Side-chain replacements in an antibody Fv against a DUF2283 protein

The target was a DUF2283 domain-containing protein from Cyanobacteriota: MAVVEESLDYLKFVPLLQDLPKRPFLLLYDAEADVLYIDFHNPPISSDDTELTDDDVVIRYGENDEVVGLTVLHAGDRPLPKLA

The starting binder was an antibody Fv: VH: QVELVQSGAEVKKPGESLKISCKGSGYGKSVLYIGWVRQAPGKGLEWMGIILVQKSVIRYSPSFQGQVTISADKSISTAYLQWSSLKASDTAMYYCARANMTGYVYYLDYWGQGTLVTVSS VL: DIALTQPASVSGSPGQSITISCTGTSSDIGGYSYVSWYQQHPGKAPKLMIYEDSKRPSGVSNRFSGSKSGNTASLTISGLQAEDEADYYCSSTGGSNFTGVFGGGTKLTVL

Modelled complex:
């Protein structure tokens, strides 16, 4: 259940959008495991071709080497972006 | 070809500890997600939890949180399921399965042969 | 623990079609969820039959088809054969957590 004040907390996210590629994305955060799922299709596309990066991101590849999603491990430990 | 090979059957008494294993192969350079599934005698399948073997990122089913420990050793591509003190109600077949992830959802496309655990006085 | 609802048993004759239902909530089956279906013969490990609601893995007969409407997923087996006699389970990511859930299972009898 989200009240209006809690829903407005999502506005903290808005300034970060300016520098992202122009594409739709779905975000889902699993706070218990501290994993952020980013998917570029709705519904999400499965992937049997994945790569674990040195900085704990699982890149999920679809057909033709399309990046269909990212699984961000230890998401809460990431450095905050610098703000003006 | 992903293959999953589980450790052999166990006969235990209540109060004893146990650690069973699931070794994966054939996944190449991709990450390995292993889920654990319980099946009590004559009963259905119950989801216990999932682990990303390479980083030991774990998610438990609420029913099994605090009841078992899921772990992994990435150097040998192996996931584990562990009890500190077995109960008679832990008697079941335990399967491991490779989870193919579609974002935060998944399906279990390769299954191990099962490990039968019998706990009786 | 959250479970998906399946009929306890279904039956059909060789050559007929049958459908097994799997009902949950919008968080279990509707929305951004996918359903998978598993076949289990006695004494054997489960086998994936359908994933992502309606896709078949390589090696699974096209007699098996899956669909989803609202909060109900369905597995349809056409041209029933004796070897189709088994237990069938649906599964999805359920409830408010990220673990999978299974339905209670359906025993298919071919008469």
């Amino acid at each position: 259940m989200a009240v209006v004040e809690e829903s407005l907390d999502y506005l903290k996210f808005v300034p970060l959008l300016q520098d992202l590629p122009k594409r739709p994305f779905l975000l889902l955060y699993d706070a218990e495991a501290d994993v952020l799922y980013i998917d570029f299709h709705n519904p999400p596309i499965s992937s049997d071709d994945t790569e674990l990066t040195d900085d704990d991101v699982v890149i999920r590849y679809g057909e033709n080497d399309e990046v269909v999603g990212l699984t961000v491990l230890h998401a809460g430990d990431r450095p905050l972006p610098k703000l003006a | 070809q992903v293959e999953l090979v589980q450790s052999g059957a166990e006969v235990k008494k209540p109060g004893e500890s146990l650690k069973i294993s699931c070794k994966g192969s054939g996944y190449g350079k991709s990450v390995l997600y292993i889920g654990w599934v319980r099946q009590a005698p004559g009963k259905g399948l119950e989801w216990m939890g999932i682990i990303l073997v390479q980083k030991s990122v774990i998610r438990y089913s609420p029913s099994f949180q605090g009841q078992v420990t899921i772990s992994a050793d990435k150097s040998i591509s192996t996931a584990y399921l562990q009890w500190s003190s077995l109960k008679a109600s832990d008697t079941a077949m335990y399967y491991c399965a490779r989870a193919n992830m579609t974002g935060y959802v998944y399906y279990l496309d390769y299954w191990g042969q099962g490990t039968l655990v019998t706990v009786s006085s | 623990d959250i479970a998906l609802t399946q009929p306890a048993s279904v039956s059909g004759s060789p050559g007929q079609s049958i459908t097994i239902s799997c009902t949950g909530t919008s968080s279990d089956i509707g929305g951004y969820s996918y359903v998978s279906w598993y076949q289990q013969h006695p004494g054997k490990a489960p086998k994936l039959m359908i994933y992502e609601d309606s896709k078949r893995p390589s090696g699974v007969s096209n007699r098996f088809s899956g669909s989803k409407s609202g909060n109900t997923a369905s597995l349809t087996i056409s041209g029933l054969q004796a070897e189709d006699e088994a237990d069938y389970y649906c599964s999805s990511t359920g409830g408010s957590n990220f673990t999978g859930v299974f339905g209670g299972g359906t025993k298919l009898t071919v008469l």

The site combined target strands, bearing L28, D30, Y37, T50, L52, D56 and L73, with loops that included E32 and the stretch from N42 to D48. Binder residues are marked heavy or light and numbered sequentially along each chain, not by an antibody scheme. All structures and outcomes here are a model's predictions, plausible but unverified by experiment. Each step made one replacement in the incumbent, the best design so far.

The first step was light F98R, in CDR-L3, where the phenylalanine lay against target L28, Y29 and D30. With it in place, the binder was predicted to match the incumbent. The arginine found no lasting contact, while heavy V31 settled against target T50, so the ring seemed dispensable.

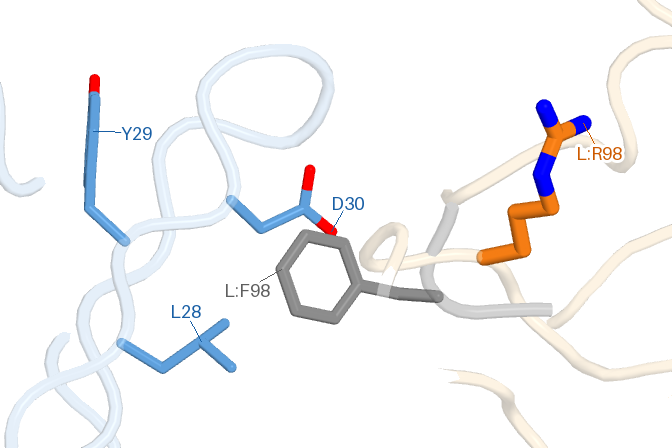
Light F98R, with the old side chain gray, the new one orange, and target L28, Y29 and D30 blue. These views use one predicted model apiece and draw its polar contacts as dashes; a bond that most other predictions lack is treated as absent in the text.

Heavy T102H changed a CDR-H3 threonine that rested on target P44, I45 and S46. In this variant, the modelled interaction was preserved. Histidine kept target I45 and S46 but lost P44, and heavy V31 again leaned on target T50, perhaps an even exchange.

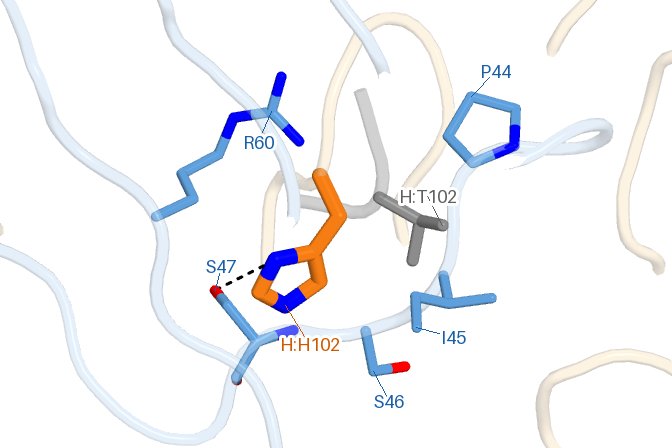
Heavy T102H beside target P44, I45, S46, S47 and R60.

Heavy Y104E put an acid in place of a CDR-H3 tyrosine that touched target L28 and Y37. Binding held steady, according to the model. Glutamate reached the same residues despite lying near the negative charge of target D39, suggesting that the ring contributed little overall.

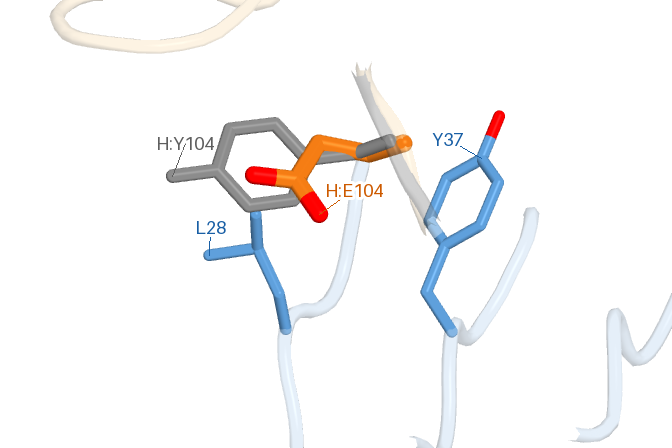
Heavy Y104E with target L28 and Y37.

Light Y34I replaced a CDR-L1 tyrosine that contacted target P43 and hydrogen-bonded to the backbone of target P44. Carrying it, the binder was expected to attach with equal firmness. Isoleucine made no consistent contact, though light E52 now pressed against target S46, which may have compensated.

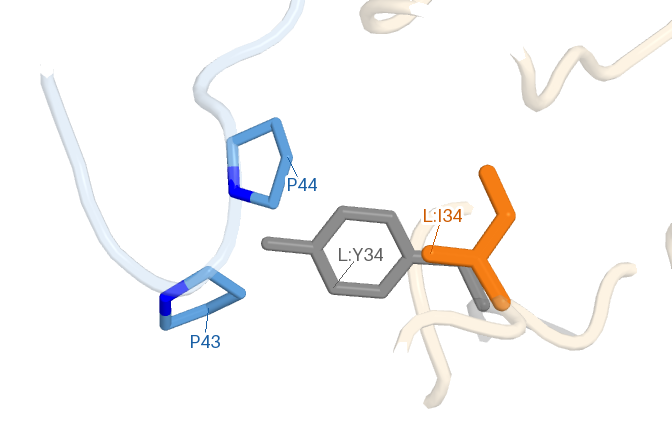
Light Y34I with target P43 and P44.

Heavy Y104F removed only the hydroxyl from the tyrosine facing target L28 and Y37. The resulting binder equalled the incumbent in the prediction. Phenylalanine retained those contacts, so the hydroxyl appeared unnecessary.

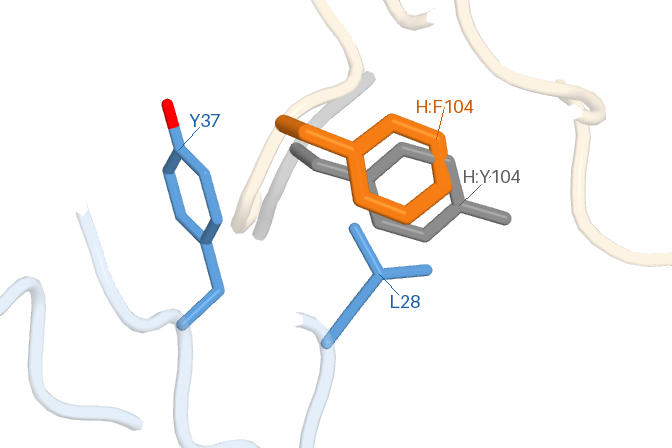
Heavy Y104F beside target L28 and Y37.

Heavy R59Y exchanged a CDR-H2 arginine that lay along target D30 and E32 and formed salt bridges with them. The predicted interaction was weakened. The model could not place this variant reliably, leaving its contacts unknown. The likely cost was the positive charge, since a neutral tyrosine cannot balance neighboring carboxylates.

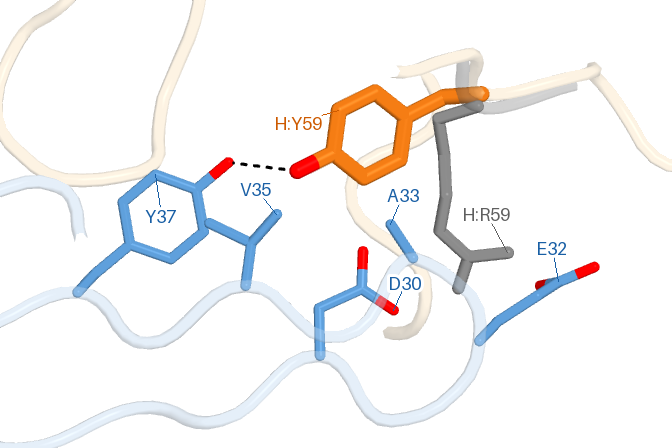
Heavy R59Y with target D30, E32, A33, V35 and Y37.

Heavy I58F enlarged the adjacent CDR-H2 residue, which only grazed target A33. Computed binding stayed level. Phenylalanine likewise just brushed that alanine, and heavy V31 added contact with target T50. The position was probably too peripheral to matter much.

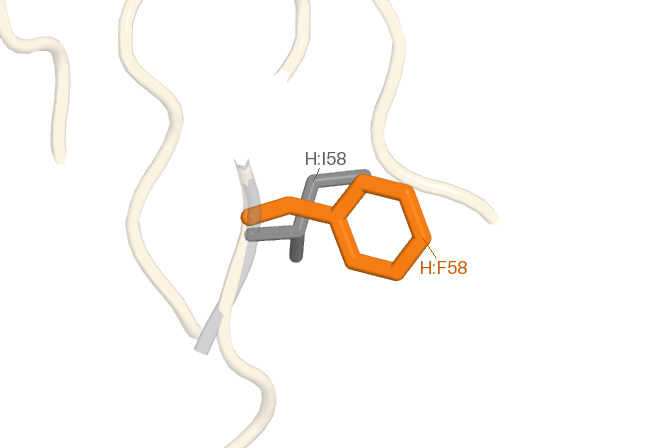
Heavy I58F, with no target residue near enough to draw.

Light Y34F took the hydroxyl from the tyrosine that met target P43 and bonded to the P44 backbone. The binder was predicted to hold on just as firmly. The ring stayed against target P43 without the hydrogen bond, which may have been worth little more than a bond to water.

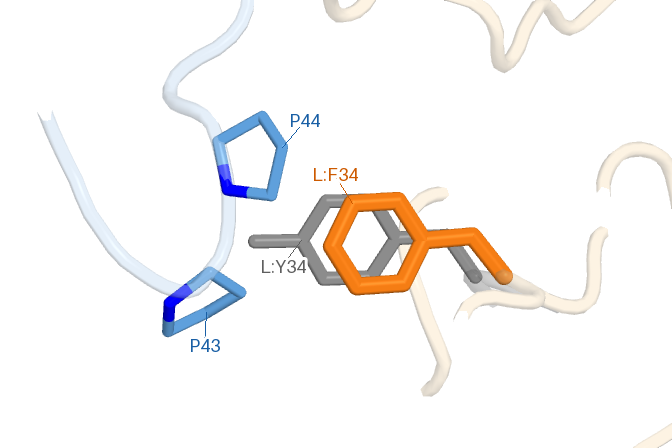
Light Y34F beside target P43 and P44.

Heavy T102A trimmed the threonine lying on target P44, I45 and S46. With alanine there, the binder outperformed the incumbent in the model and took its place. Those contacts survived, heavy S30 gained a hydrogen bond to the backbone of target D48, and heavy Y107 met target S46. A small, unbranched side chain may have let the surrounding loops seat more closely.

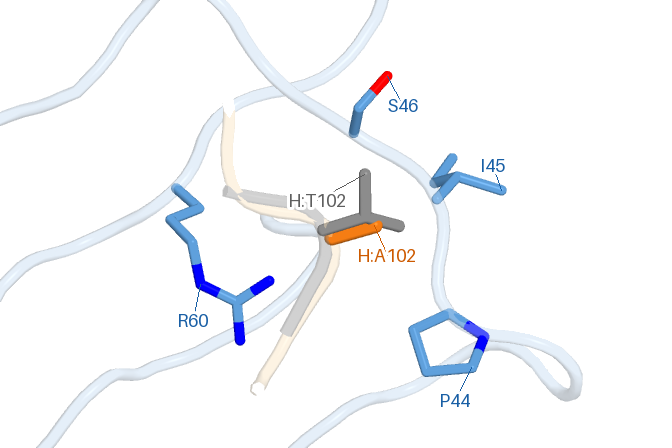
Heavy T102A with target P44, I45, S46 and R60.

Heavy K29N removed the charge of a CDR-H1 lysine that skimmed target T50. In this variant, the computed interaction was maintained. Asparagine remained equally marginal, although heavy S30 came to rest on target T50. The charge apparently added little.

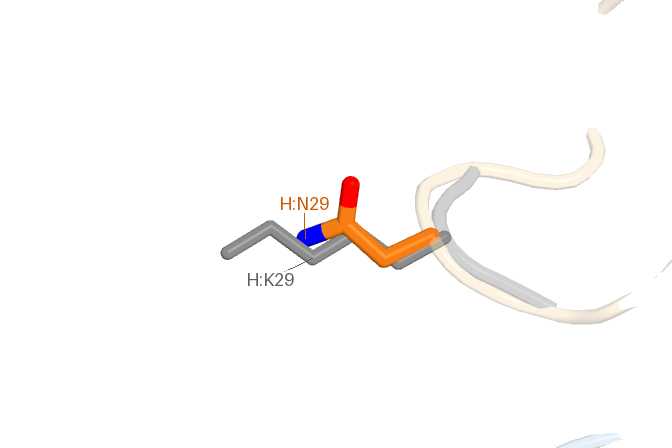
Heavy K29N, with no target residue within drawing range.

Light Y34G deleted the side chain that engaged target P43 and the P44 backbone. Binding was about unchanged, by the model's estimate. Glycine had no persistent contact, reinforcing the impression from isoleucine and phenylalanine that this position bore little load.

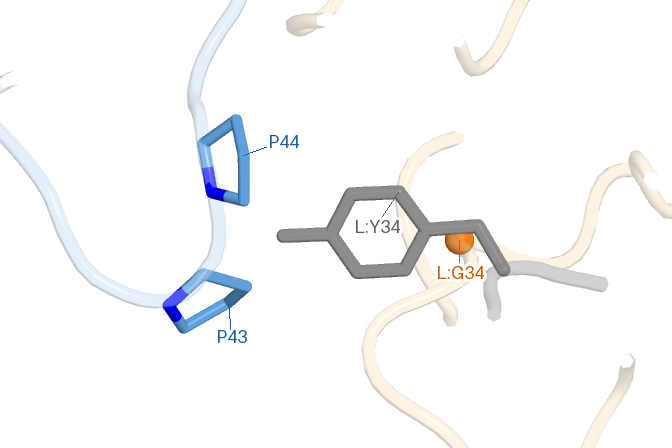
Light Y34G with target P43 and P44.

Heavy V105L lengthened a CDR-H3 valine that had no stable contact with the target. Carrying leucine, the binder was expected to attach more firmly, and the replacement joined heavy T102A in the incumbent. Leucine reached target P44, probably because its extra carbon bridged a gap to the nonpolar proline ring.

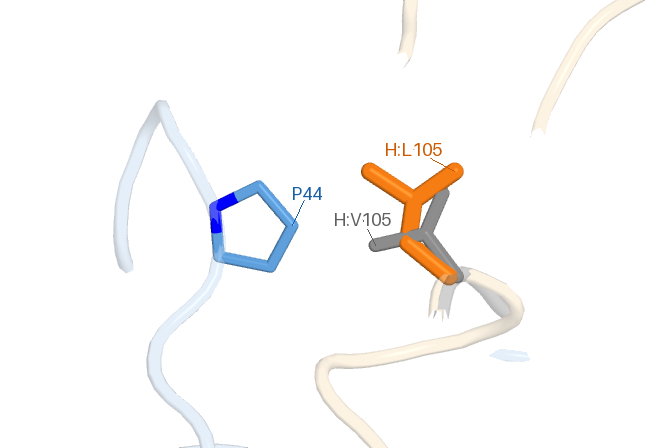
Heavy V105L beside target P44.

Heavy G103L added a side chain to a CDR-H3 glycine in faint contact with target Y37, D39, P44 and R60. With it in place, the binder was predicted to underperform the incumbent. Leucine pressed on target L28, Y37, D39 and P44, and heavy V31 on target T50, but heavy L105 lost target P44. The bulk may have displaced the loop, or the backbone may have needed glycine's flexibility; added contacts need not mean a better fit.

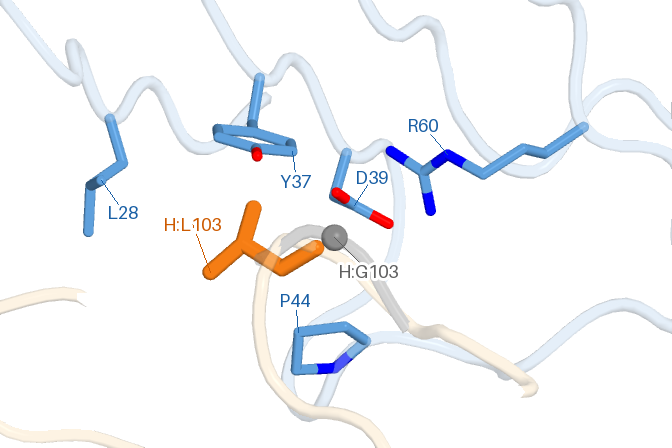
Heavy G103L among target L28, Y37, D39, P44 and R60.

Heavy Y104S shrank the tyrosine on target L28 and Y37 to a small polar residue. The modelled interaction was strengthened, and this variant became the incumbent. Serine touched only target Y37, so the contacts did not explain the gain. It may have eased crowding that the longer glutamate and phenylalanine did not, although those were tried before the neighboring replacements.

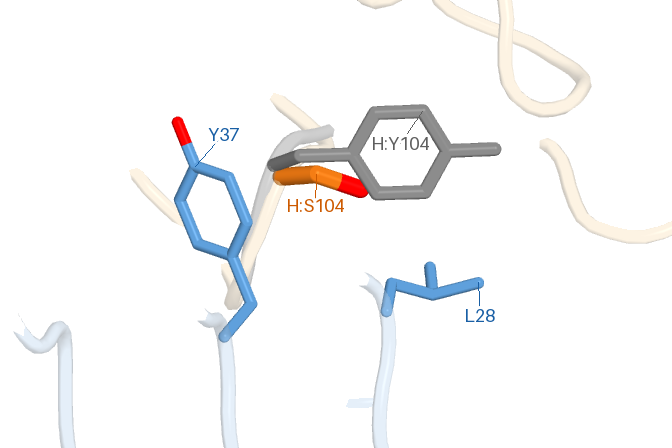
Heavy Y104S with target L28 and Y37.

Heavy N100V put a nonpolar side chain where a CDR-H3 asparagine hydrogen-bonded to target D48. Binding rose, according to the model, and the replacement was carried forward. Valine nestled against target S47 and D48, while heavy A102 lost target I45 and heavy Y107 lost a hydrogen bond to target S46. Close packing perhaps outweighed polar bonds that form only at the cost of shedding water.

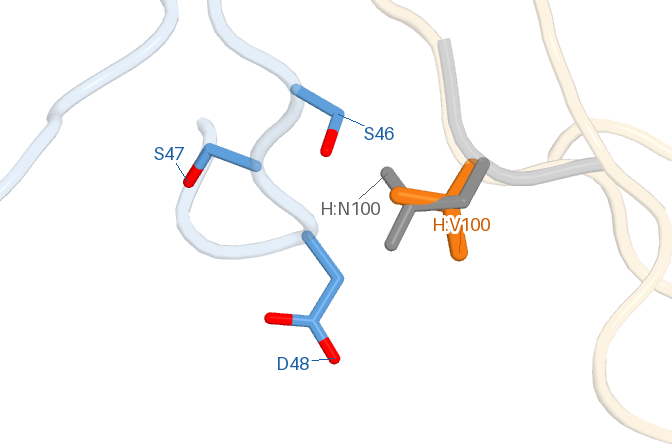
Heavy N100V beside target S46, S47 and D48.

Heavy A102I enlarged the alanine that now sat on target P44 and S46. The binder was predicted to attach far less firmly than the incumbent. Isoleucine added target I45 and heavy V31 leaned on target T50, but heavy S30 lost its packing against T50 and its hydrogen bonds to the target backbone at D48 and T50. Since histidine had matched threonine, size alone seemed an incomplete explanation; bulk branching close to the backbone may have wedged the surfaces apart.

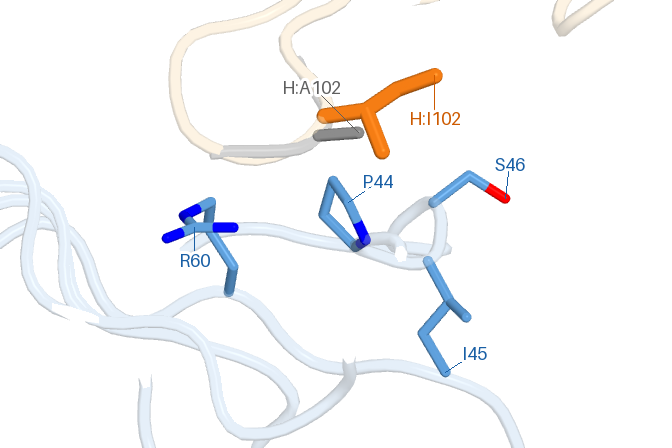
Heavy A102I with target P44, I45, S46 and R60.

The best design carried heavy N100V, T102A, Y104S and V105L, and was predicted to rank far above the start: VH: QVELVQSGAEVKKPGESLKISCKGSGYGKSVLYIGWVRQAPGKGLEWMGIILVQKSVIRYSPSFQGQVTISADKSISTAYLQWSSLKASDTAMYYCARAVMAGSLYYLDYWGQGTLVTVSS VL: DIALTQPASVSGSPGQSITISCTGTSSDIGGYSYVSWYQQHPGKAPKLMIYEDSKRPSGVSNRFSGSKSGNTASLTISGLQAEDEADYYCSSTGGSNFTGVFGGGTKLTVL

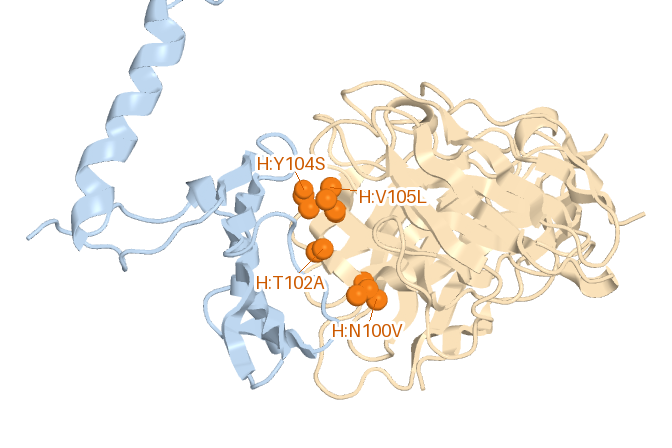
The final complex, with the target pale blue, the binder pale orange and side chains differing from the start as orange spheres.

Against this target, the predictions favored a compact CDR-H3 center, with alanine, glycine and serine at heavy 102 to 104. On either side they favored nonpolar residues: heavy V100 against target S47 and D48, and heavy L105 reaching target P44. They also favored keeping positive heavy R59 opposite target D30 and E32.

Other modelled contacts went untested: heavy K55 and R98 formed salt bridges with target D56 and D48 respectively, heavy S30 and V31 hydrogen-bonded to target T50, and heavy L52 and V57 covered target L73. Light 34 and 98 and heavy 29 and 58 tolerated the replacements tried. The predictions argued against giving up the arginine at heavy 59, filling heavy 103 with a bulky side chain, or placing a large branched residue at heavy 102.